The target is a gamma carbonic anhydrase family protein from Gammaproteobacteria.

Target sequence: MSIRSFQQHTPKLGARVFVDPTAVVLGDVEIGEDSSVWPLTVIRCTLGSRILVGMGSIVMDGAVVEDEVIIAAGSLVPPGKRLESGYLYVGSPVKQARPLTDKERSFFAYTAGNYVRLKDGHLAEQG

Starting minibinder sequence: SAEEIRERFREMIERLRRRLLKRGFDPRLVESIVRRFESFIGRSSPERLEFFAPELEFQIEIFAEELQ

Co-folded model of the target and the binder:
């Protein structure tokens, strides 16, 4: 049973997108390539490419999340909030904390690599 | 062992809890997040917990830099 069939409305996913089974994606949304949506999140808007939505975060409807954004764990992105490319956002409600570091940008590639392993069934079948 | 992995993850979640509270997050929101992670730990295989541990450590490091 694929994770996508559980959600009833299959989101439009770019290449190498990871969406954890415990994440809730509401509505007909799109998620850009190399983005990851981690456990216990709620996503109600379209996300750009190379986005990391940290554990337990909520991204409300009407928000605009541009490419290359990290939303830290436990964050709340209010309705209509625009998250500008290249920054880390932290808090409930979020504030723009700082530009992403090279280490943080490399985490998108790490996530993509883990998705490939999970897609091949290596991690999921060991459980 | 599975119990060692679960204990490690709980310790990491407690570190995140302290940092979120220090940053001024609503304690009710923090508790809700912690409860979700605790349930996740109890229901997840050791392999799934190992998969998510780096992301939790990454999030803790982000808050450490933010607090400086």
């Amino acid at each position: 049973m694929s994770i996508r069939s559980f959600q009833q409305h299959t989101p439009k996913l770019g290449a190498r997108v990871f969406v954890d089974p415990t994440a809730v994606v509401l509505g007909d949304v799109e998620i850009g390539e190399d983005s990851s949506v981690w456990p216990l999140t709620v996503i109600r808007c379209t996300l750009g490419s190379r986005i990391l939505v940290g554990m337990g975060s909520i991204v409300m409807d009407g928000a605009v999340v541009e490419d290359e954004v990290i939303i830290a764990a436990g964050s709340l992105v209010p309705p209509g909030k625009r998250l500008e490319s290249g920054y880390l956002y932290v808090g409930s409600p979020v504030k723009q904390a700082r530009p992403l570091t090279d280490k943080e940008r490399s985490f998108f590639a790490y996530t993509a690599g883990n998705y490939v392993r999970l897609k091949d069934g290596h991690l999921a079948e060991q459980g | 062992s599975a119990e060692e992995i679960r204990e490690r993850f709980r310790e990491m979640i407690e570190r995140l809890r302290r940092r979120l509270l220090k940053r001024g997050f609503d304690p009710r929101l923090v508790e809700s997040i912690v409860r979700r992670f605790e349930s996740f730990i109890g229901r997840s295989s050791p392999e799934r917990l190992e998969f998510f541990a780096p992301e939790l450590e990454f999030q803790i490091e982000i808050f450490a830099e933010e607090l400086q």

All structures and binding effects described here are predicted by computer, not measured at the bench.

## Mutant 1

The mutations p.Phe25Tyr/p.Phe52Glu/p.Glu65Asn alter a loop and helix 3 of the starting binder, our first template. The template has no reliable placement on the target, so the old residues have no known partners. The predicted effect is neutral. The mutant's placement is just as uncertain, and it is not kept.

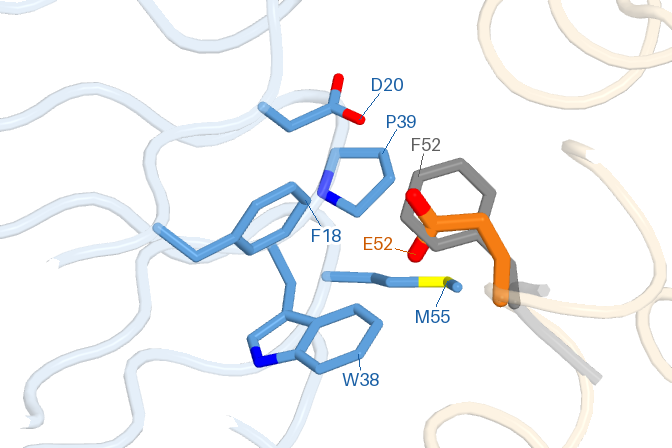
Binder p.Phe52Glu near target Phe18, Trp38 and Pro39, with the old side chain gray, the new one orange and target residues blue. Each close-up shows one of several predicted models, with close polar atoms joined by dashes; some don't hold up in repeat predictions, and the text doesn't count them.

## Mutant 2

In helix 3, p.Glu47Met replaces an acid whose contacts are likewise unknown. Predicted binding hardly moves, and the template stays. The methionine finds no consistent partner.

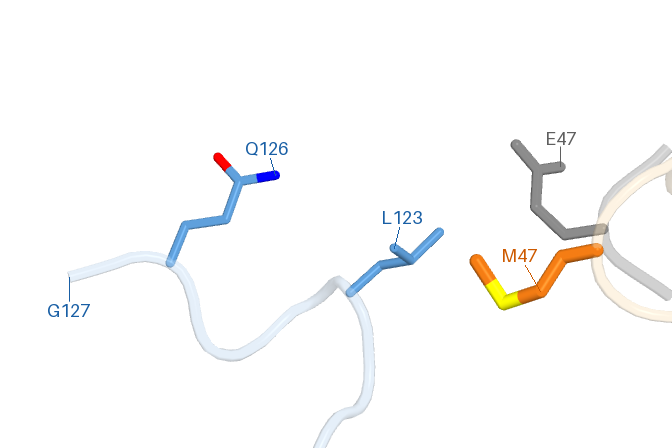
Binder p.Glu47Met with target Leu123, Gln126 and Gly127.

## Mutant 3

Also in helix 3, p.Phe51Gln trades a ring with no assignable contacts for an amide. No gain or loss is predicted. The binder still has no settled position, so this discarded mutant says little about the site.

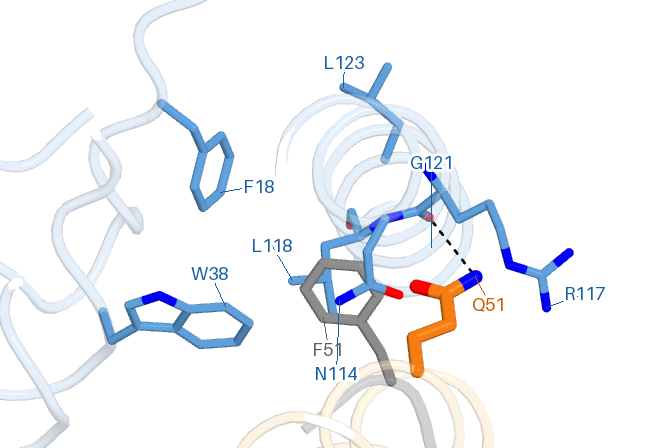
Binder p.Phe51Gln with target Phe18, Trp38 and Leu118.

## Mutant 4

The combination p.Ile33Thr/p.Phe37Gln/p.Gln59Leu makes helix 2 more polar and helix 3 less so, at positions with no established partners. The result is a predicted loss, and the mutations are dropped. With neither design reliably placed, contacts cannot explain why.

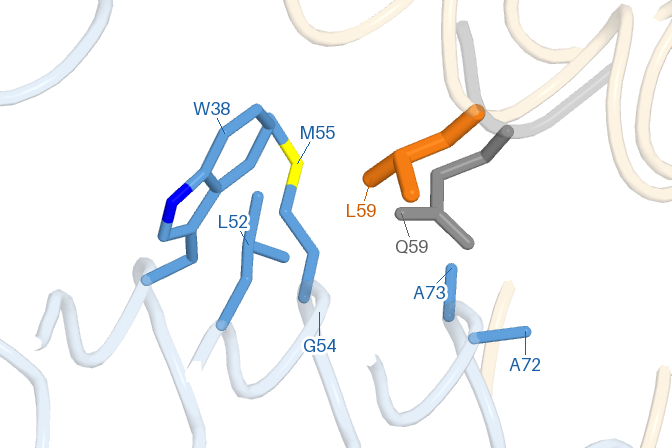
Binder p.Gln59Leu with target Met55, Ala72 and Ala73.

## Mutant 5

Next, p.Ile33Leu/p.Phe63Tyr/p.Glu66Leu changes one residue in helix 2 and two in helix 3, none with known contacts. A large predicted gain follows, making this mutant the template.

The binder now has a defined position. Its Tyr63 rests against target Ala72 and Val90 and hydrogen-bonds to the backbone of Ala73. Binder Leu66 meets target Leu88 and Val90, while binder Leu33 only grazes target Gly56 and Gly74. These nonpolar strand residues plausibly suit leucine better than glutamate, and tyrosine adds a hydrogen-bonding group that phenylalanine lacks. Because the mutations arrive together, none can take individual credit.

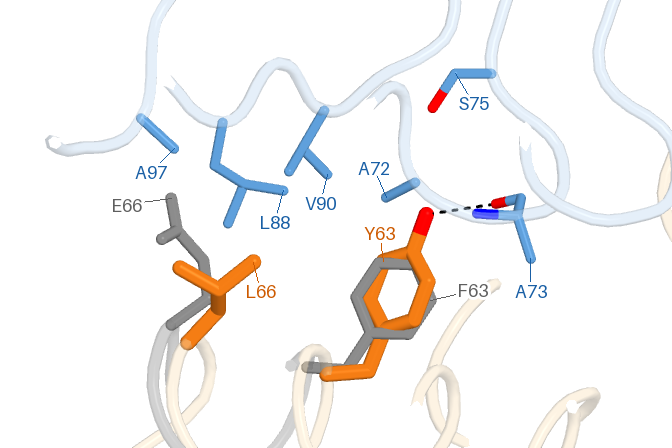
Binder p.Phe63Tyr/p.Glu66Leu with target Ala72, Ala73, Leu88 and Val90.

## Mutant 6

The loop mutation p.Phe25Arg removes a ring that lies against target Gly74, Gly91 and Ser92. The predicted effect is strongly negative, so Phe25 stays. Arginine makes no lasting contact, and binder Arg36 loses its hydrogen bond to the backbone of target Leu40. Glycines leave backbone exposed, and a flat ring probably covers it better than a flexible, charged chain.

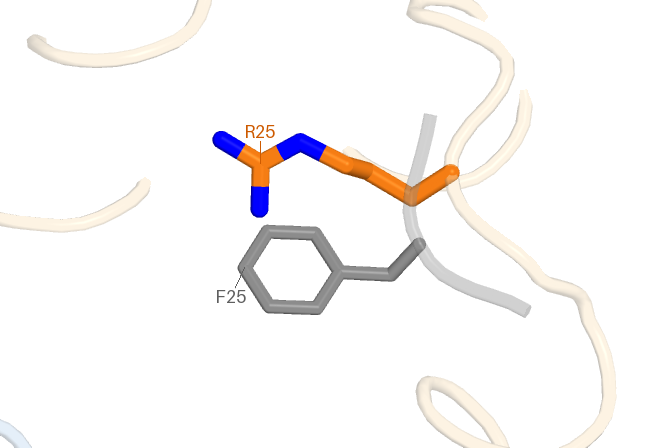
Binder p.Phe25Arg, with the old binder overlaid on the new pose and no target residue close enough to draw.

## Mutant 7

In helix 1, p.Leu20Met replaces a leucine that just brushes target Ala73. This brings a predicted gain, and Met20 enters the template. It lightly touches both Ala73 and Gly74 of the target. The longer, unbranched side chain may reach this loop more easily, although the contact is modest.

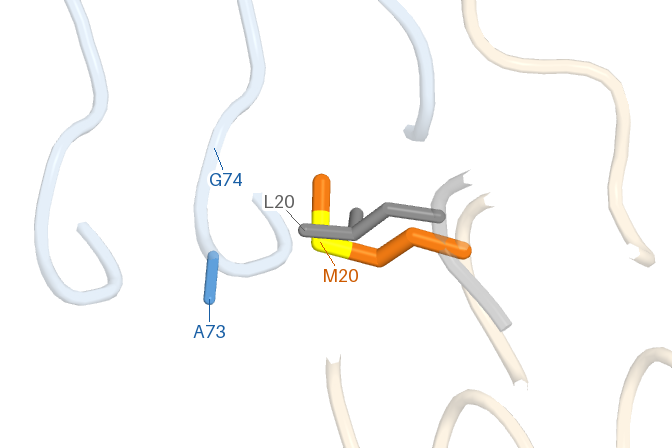
Binder p.Leu20Met with target Ala73 and Gly74.

## Mutant 8

Now p.Phe51Gln is applied to a template in which the ring contacts target Phe18, Tyr115, Leu118 and Leu123. Predicted binding is essentially unchanged, and the mutation is not adopted. Of those partners, glutamine keeps only Leu118. An extensive contact is evidently not always an essential one.

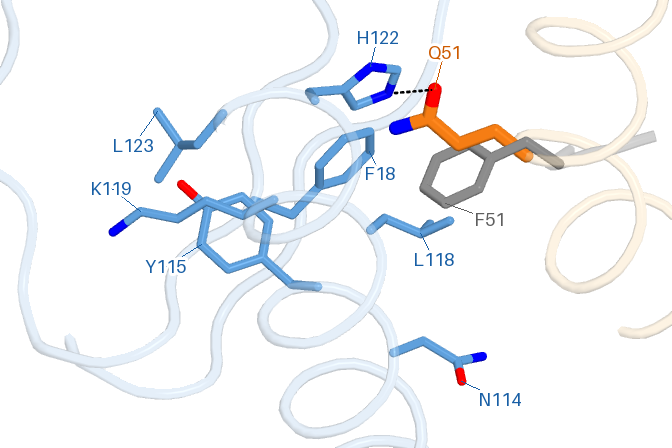
Binder p.Phe51Gln with target Phe18, Tyr115, Leu118 and Leu123.

## Mutant 9

With p.Leu49Ala, helix 3 loses most of a side chain that has no regular contact with the target. The predicted loss is large, so Leu49 is retained. Alanine has no target partner either, leaving the result unexplained by contacts. The leucine may support the binder's own fold.

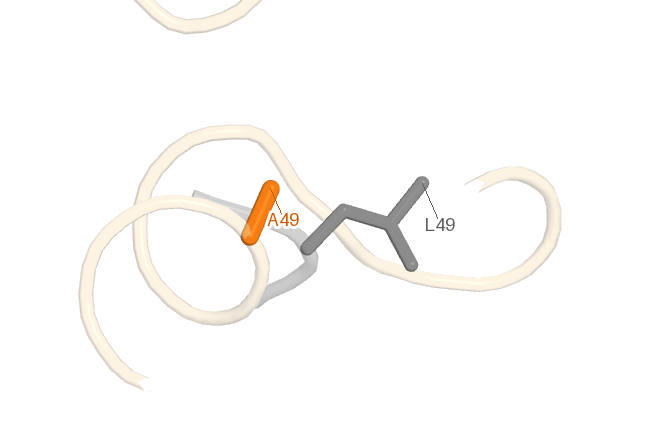
Binder p.Leu49Ala, with no target residue near enough to show.

## Mutant 10

The mutation p.Leu56Phe enlarges a helix 3 residue that does not consistently touch the target in this template. The predicted effect is negative, and leucine stays. Yet the ring reaches target Met55, and binder Met20 sits more firmly against target Gly74. The added contacts do not explain a loss; perhaps the ring crowds its neighbors within the binder.

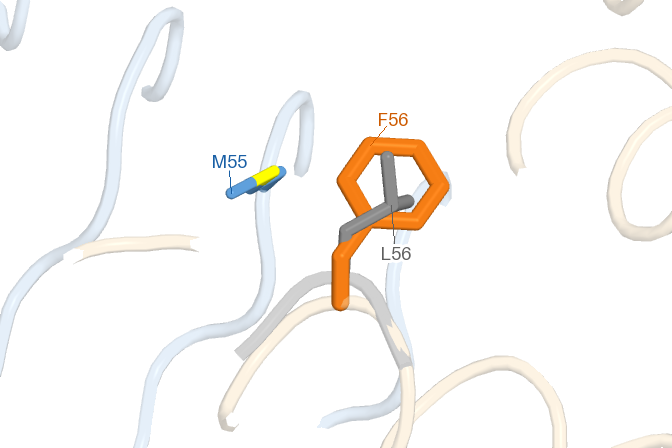
Binder p.Leu56Phe with target Met55.

## Mutant 11

In helix 3, p.Phe52Leu shrinks a residue that touches target Phe18, Trp38 and Pro39. A gain is predicted, and this becomes the template. Leucine gives up Phe18 but keeps Trp38 and Pro39, while binder Met20 settles against target Gly74. A smaller nonpolar group may let the helix seat better. The Met20 contact alone is an unlikely explanation, since it also appears in mutant 10.

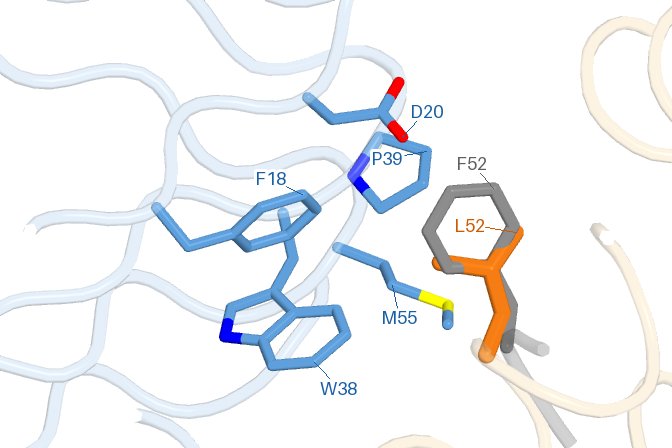
Binder p.Phe52Leu with target Phe18, Trp38 and Pro39.

## Mutant 12

Near the end of helix 3, p.Glu65Asp shortens an acid that forms a salt bridge with target Arg98 but lies near the like-charged target Glu104. The prediction shows no real change, so Glu65 remains. Aspartate keeps the bridge and avoids Glu104, which suggests that any repulsion there costs little.

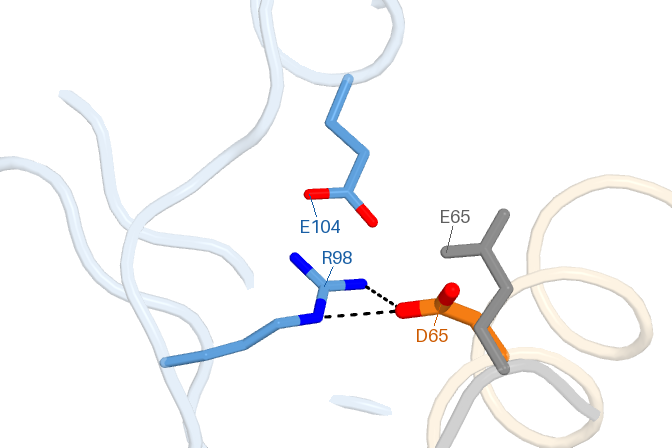
Binder p.Glu65Asp with target Arg98 and Glu104.

## Mutant 13

Here p.Phe51Gln returns, with the template's ring now against target Phe18, Trp38, Asn114, Tyr115 and Leu118. Again the predicted effect is neutral, and the template stands. Glutamine merely skims Leu118, while binder Phe40 picks up target Leu40. As in mutant 8, the ring appears dispensable.

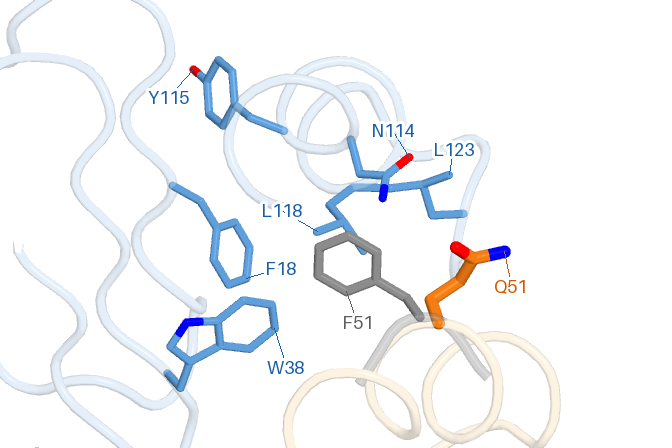
Binder p.Phe51Gln with target Phe18, Trp38, Tyr115 and Leu118.

## Mutant 14

In helix 2, p.Ser39Glu adds charge at a position with no persistent target partner. Predicted binding holds level, and serine is kept. Glutamate also stays clear of the target, which probably explains the tolerance.

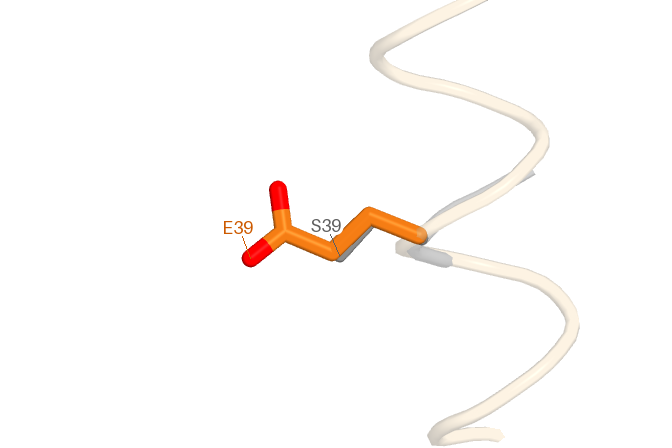
Binder p.Ser39Glu, with no target residue within drawing range.

## Mutant 15

The mutation p.Ala53Ile adds bulk to a helix 3 residue that does not engage the target. Neither gain nor loss is predicted, so alanine stays. Isoleucine finds no partner, and binder Glu55 loses contact with target Phe107 at no apparent cost.

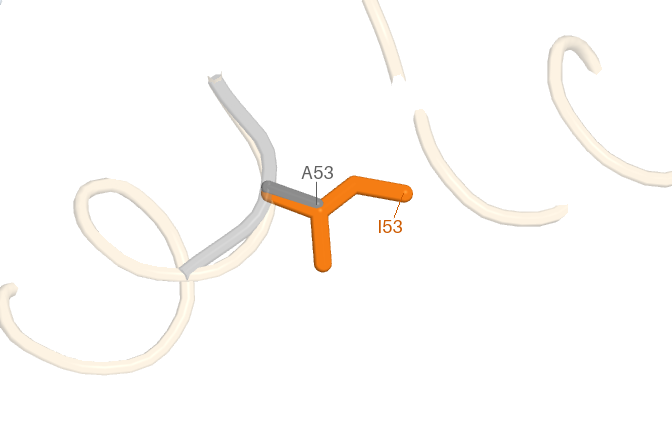
Binder p.Ala53Ile, with no target residue close enough to appear.

## Mutant 16

In helix 2, p.Phe40Ile replaces a ring that rests on target Thr22 and Pro39. The predicted effect is negligible, and the template is unchanged. Isoleucine keeps Thr22 and exchanges Pro39 for target Leu40, while binder Glu47 and Glu65 come to lie against target Leu118 and Arg98, respectively. Either nonpolar side chain seems adequate here.

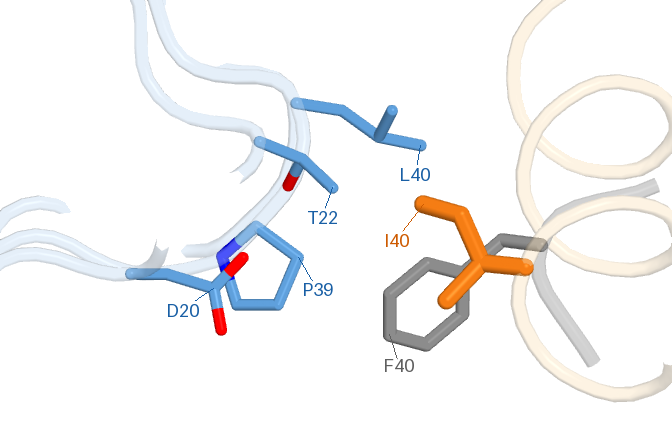
Binder p.Phe40Ile with target Thr22, Pro39 and Leu40.

## The resulting design

The best design overall is mutant 11, carrying p.Leu20Met/p.Ile33Leu/p.Phe52Leu/p.Phe63Tyr/p.Glu66Leu. It shows a large predicted gain over the start, with a confidently modelled interface.

Final sequence: SAEEIRERFREMIERLRRRMLKRGFDPRLVESLVRRFESFIGRSSPERLEFLAPELEFQIEIYAELLQ

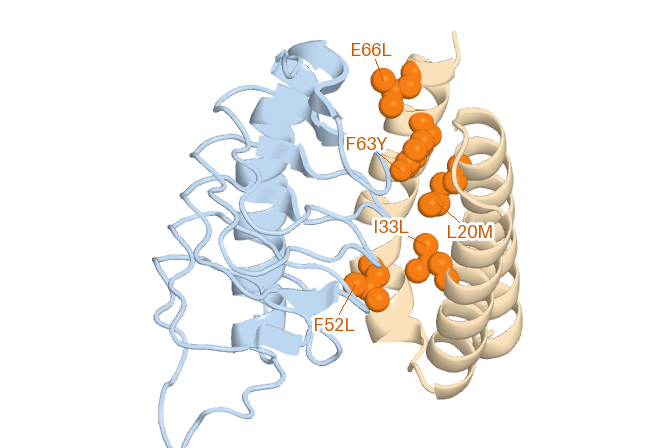
The whole final complex, with the target pale blue, the binder pale orange and side chains that differ from the start as orange spheres.

The predictions favor a binder that covers the target's nonpolar strands and neighboring loops. Binder Tyr63 and Leu66, introduced together with Leu33, cover target Ala72, Leu88 and Val90, and tyrosine hydrogen-bonds to the Ala73 backbone. The target's glycine-rich surface suits a ring at binder position 25, and methionine at position 20 is preferred to leucine. Against target Trp38 and Pro39, binder position 52 does better with leucine than phenylalanine.

Other modelled contacts are never tested individually. Binder Phe58 lies against target Leu52, Ile70 and Phe107. Binder Arg36 and Gln59 hydrogen-bond to target backbone, and binder Arg48 and Glu61 form salt bridges with target Asp20 and Lys103, respectively. Binder position 65 pairs with target Arg98 using either acid, and positions 39, 40, 51 and 53 tolerate the substitutions tried.

The changes to avoid, according to the predictions, are arginine at binder position 25, alanine at 49 and phenylalanine at 56. The last two show that target contacts alone are an incomplete guide to a design's predicted binding.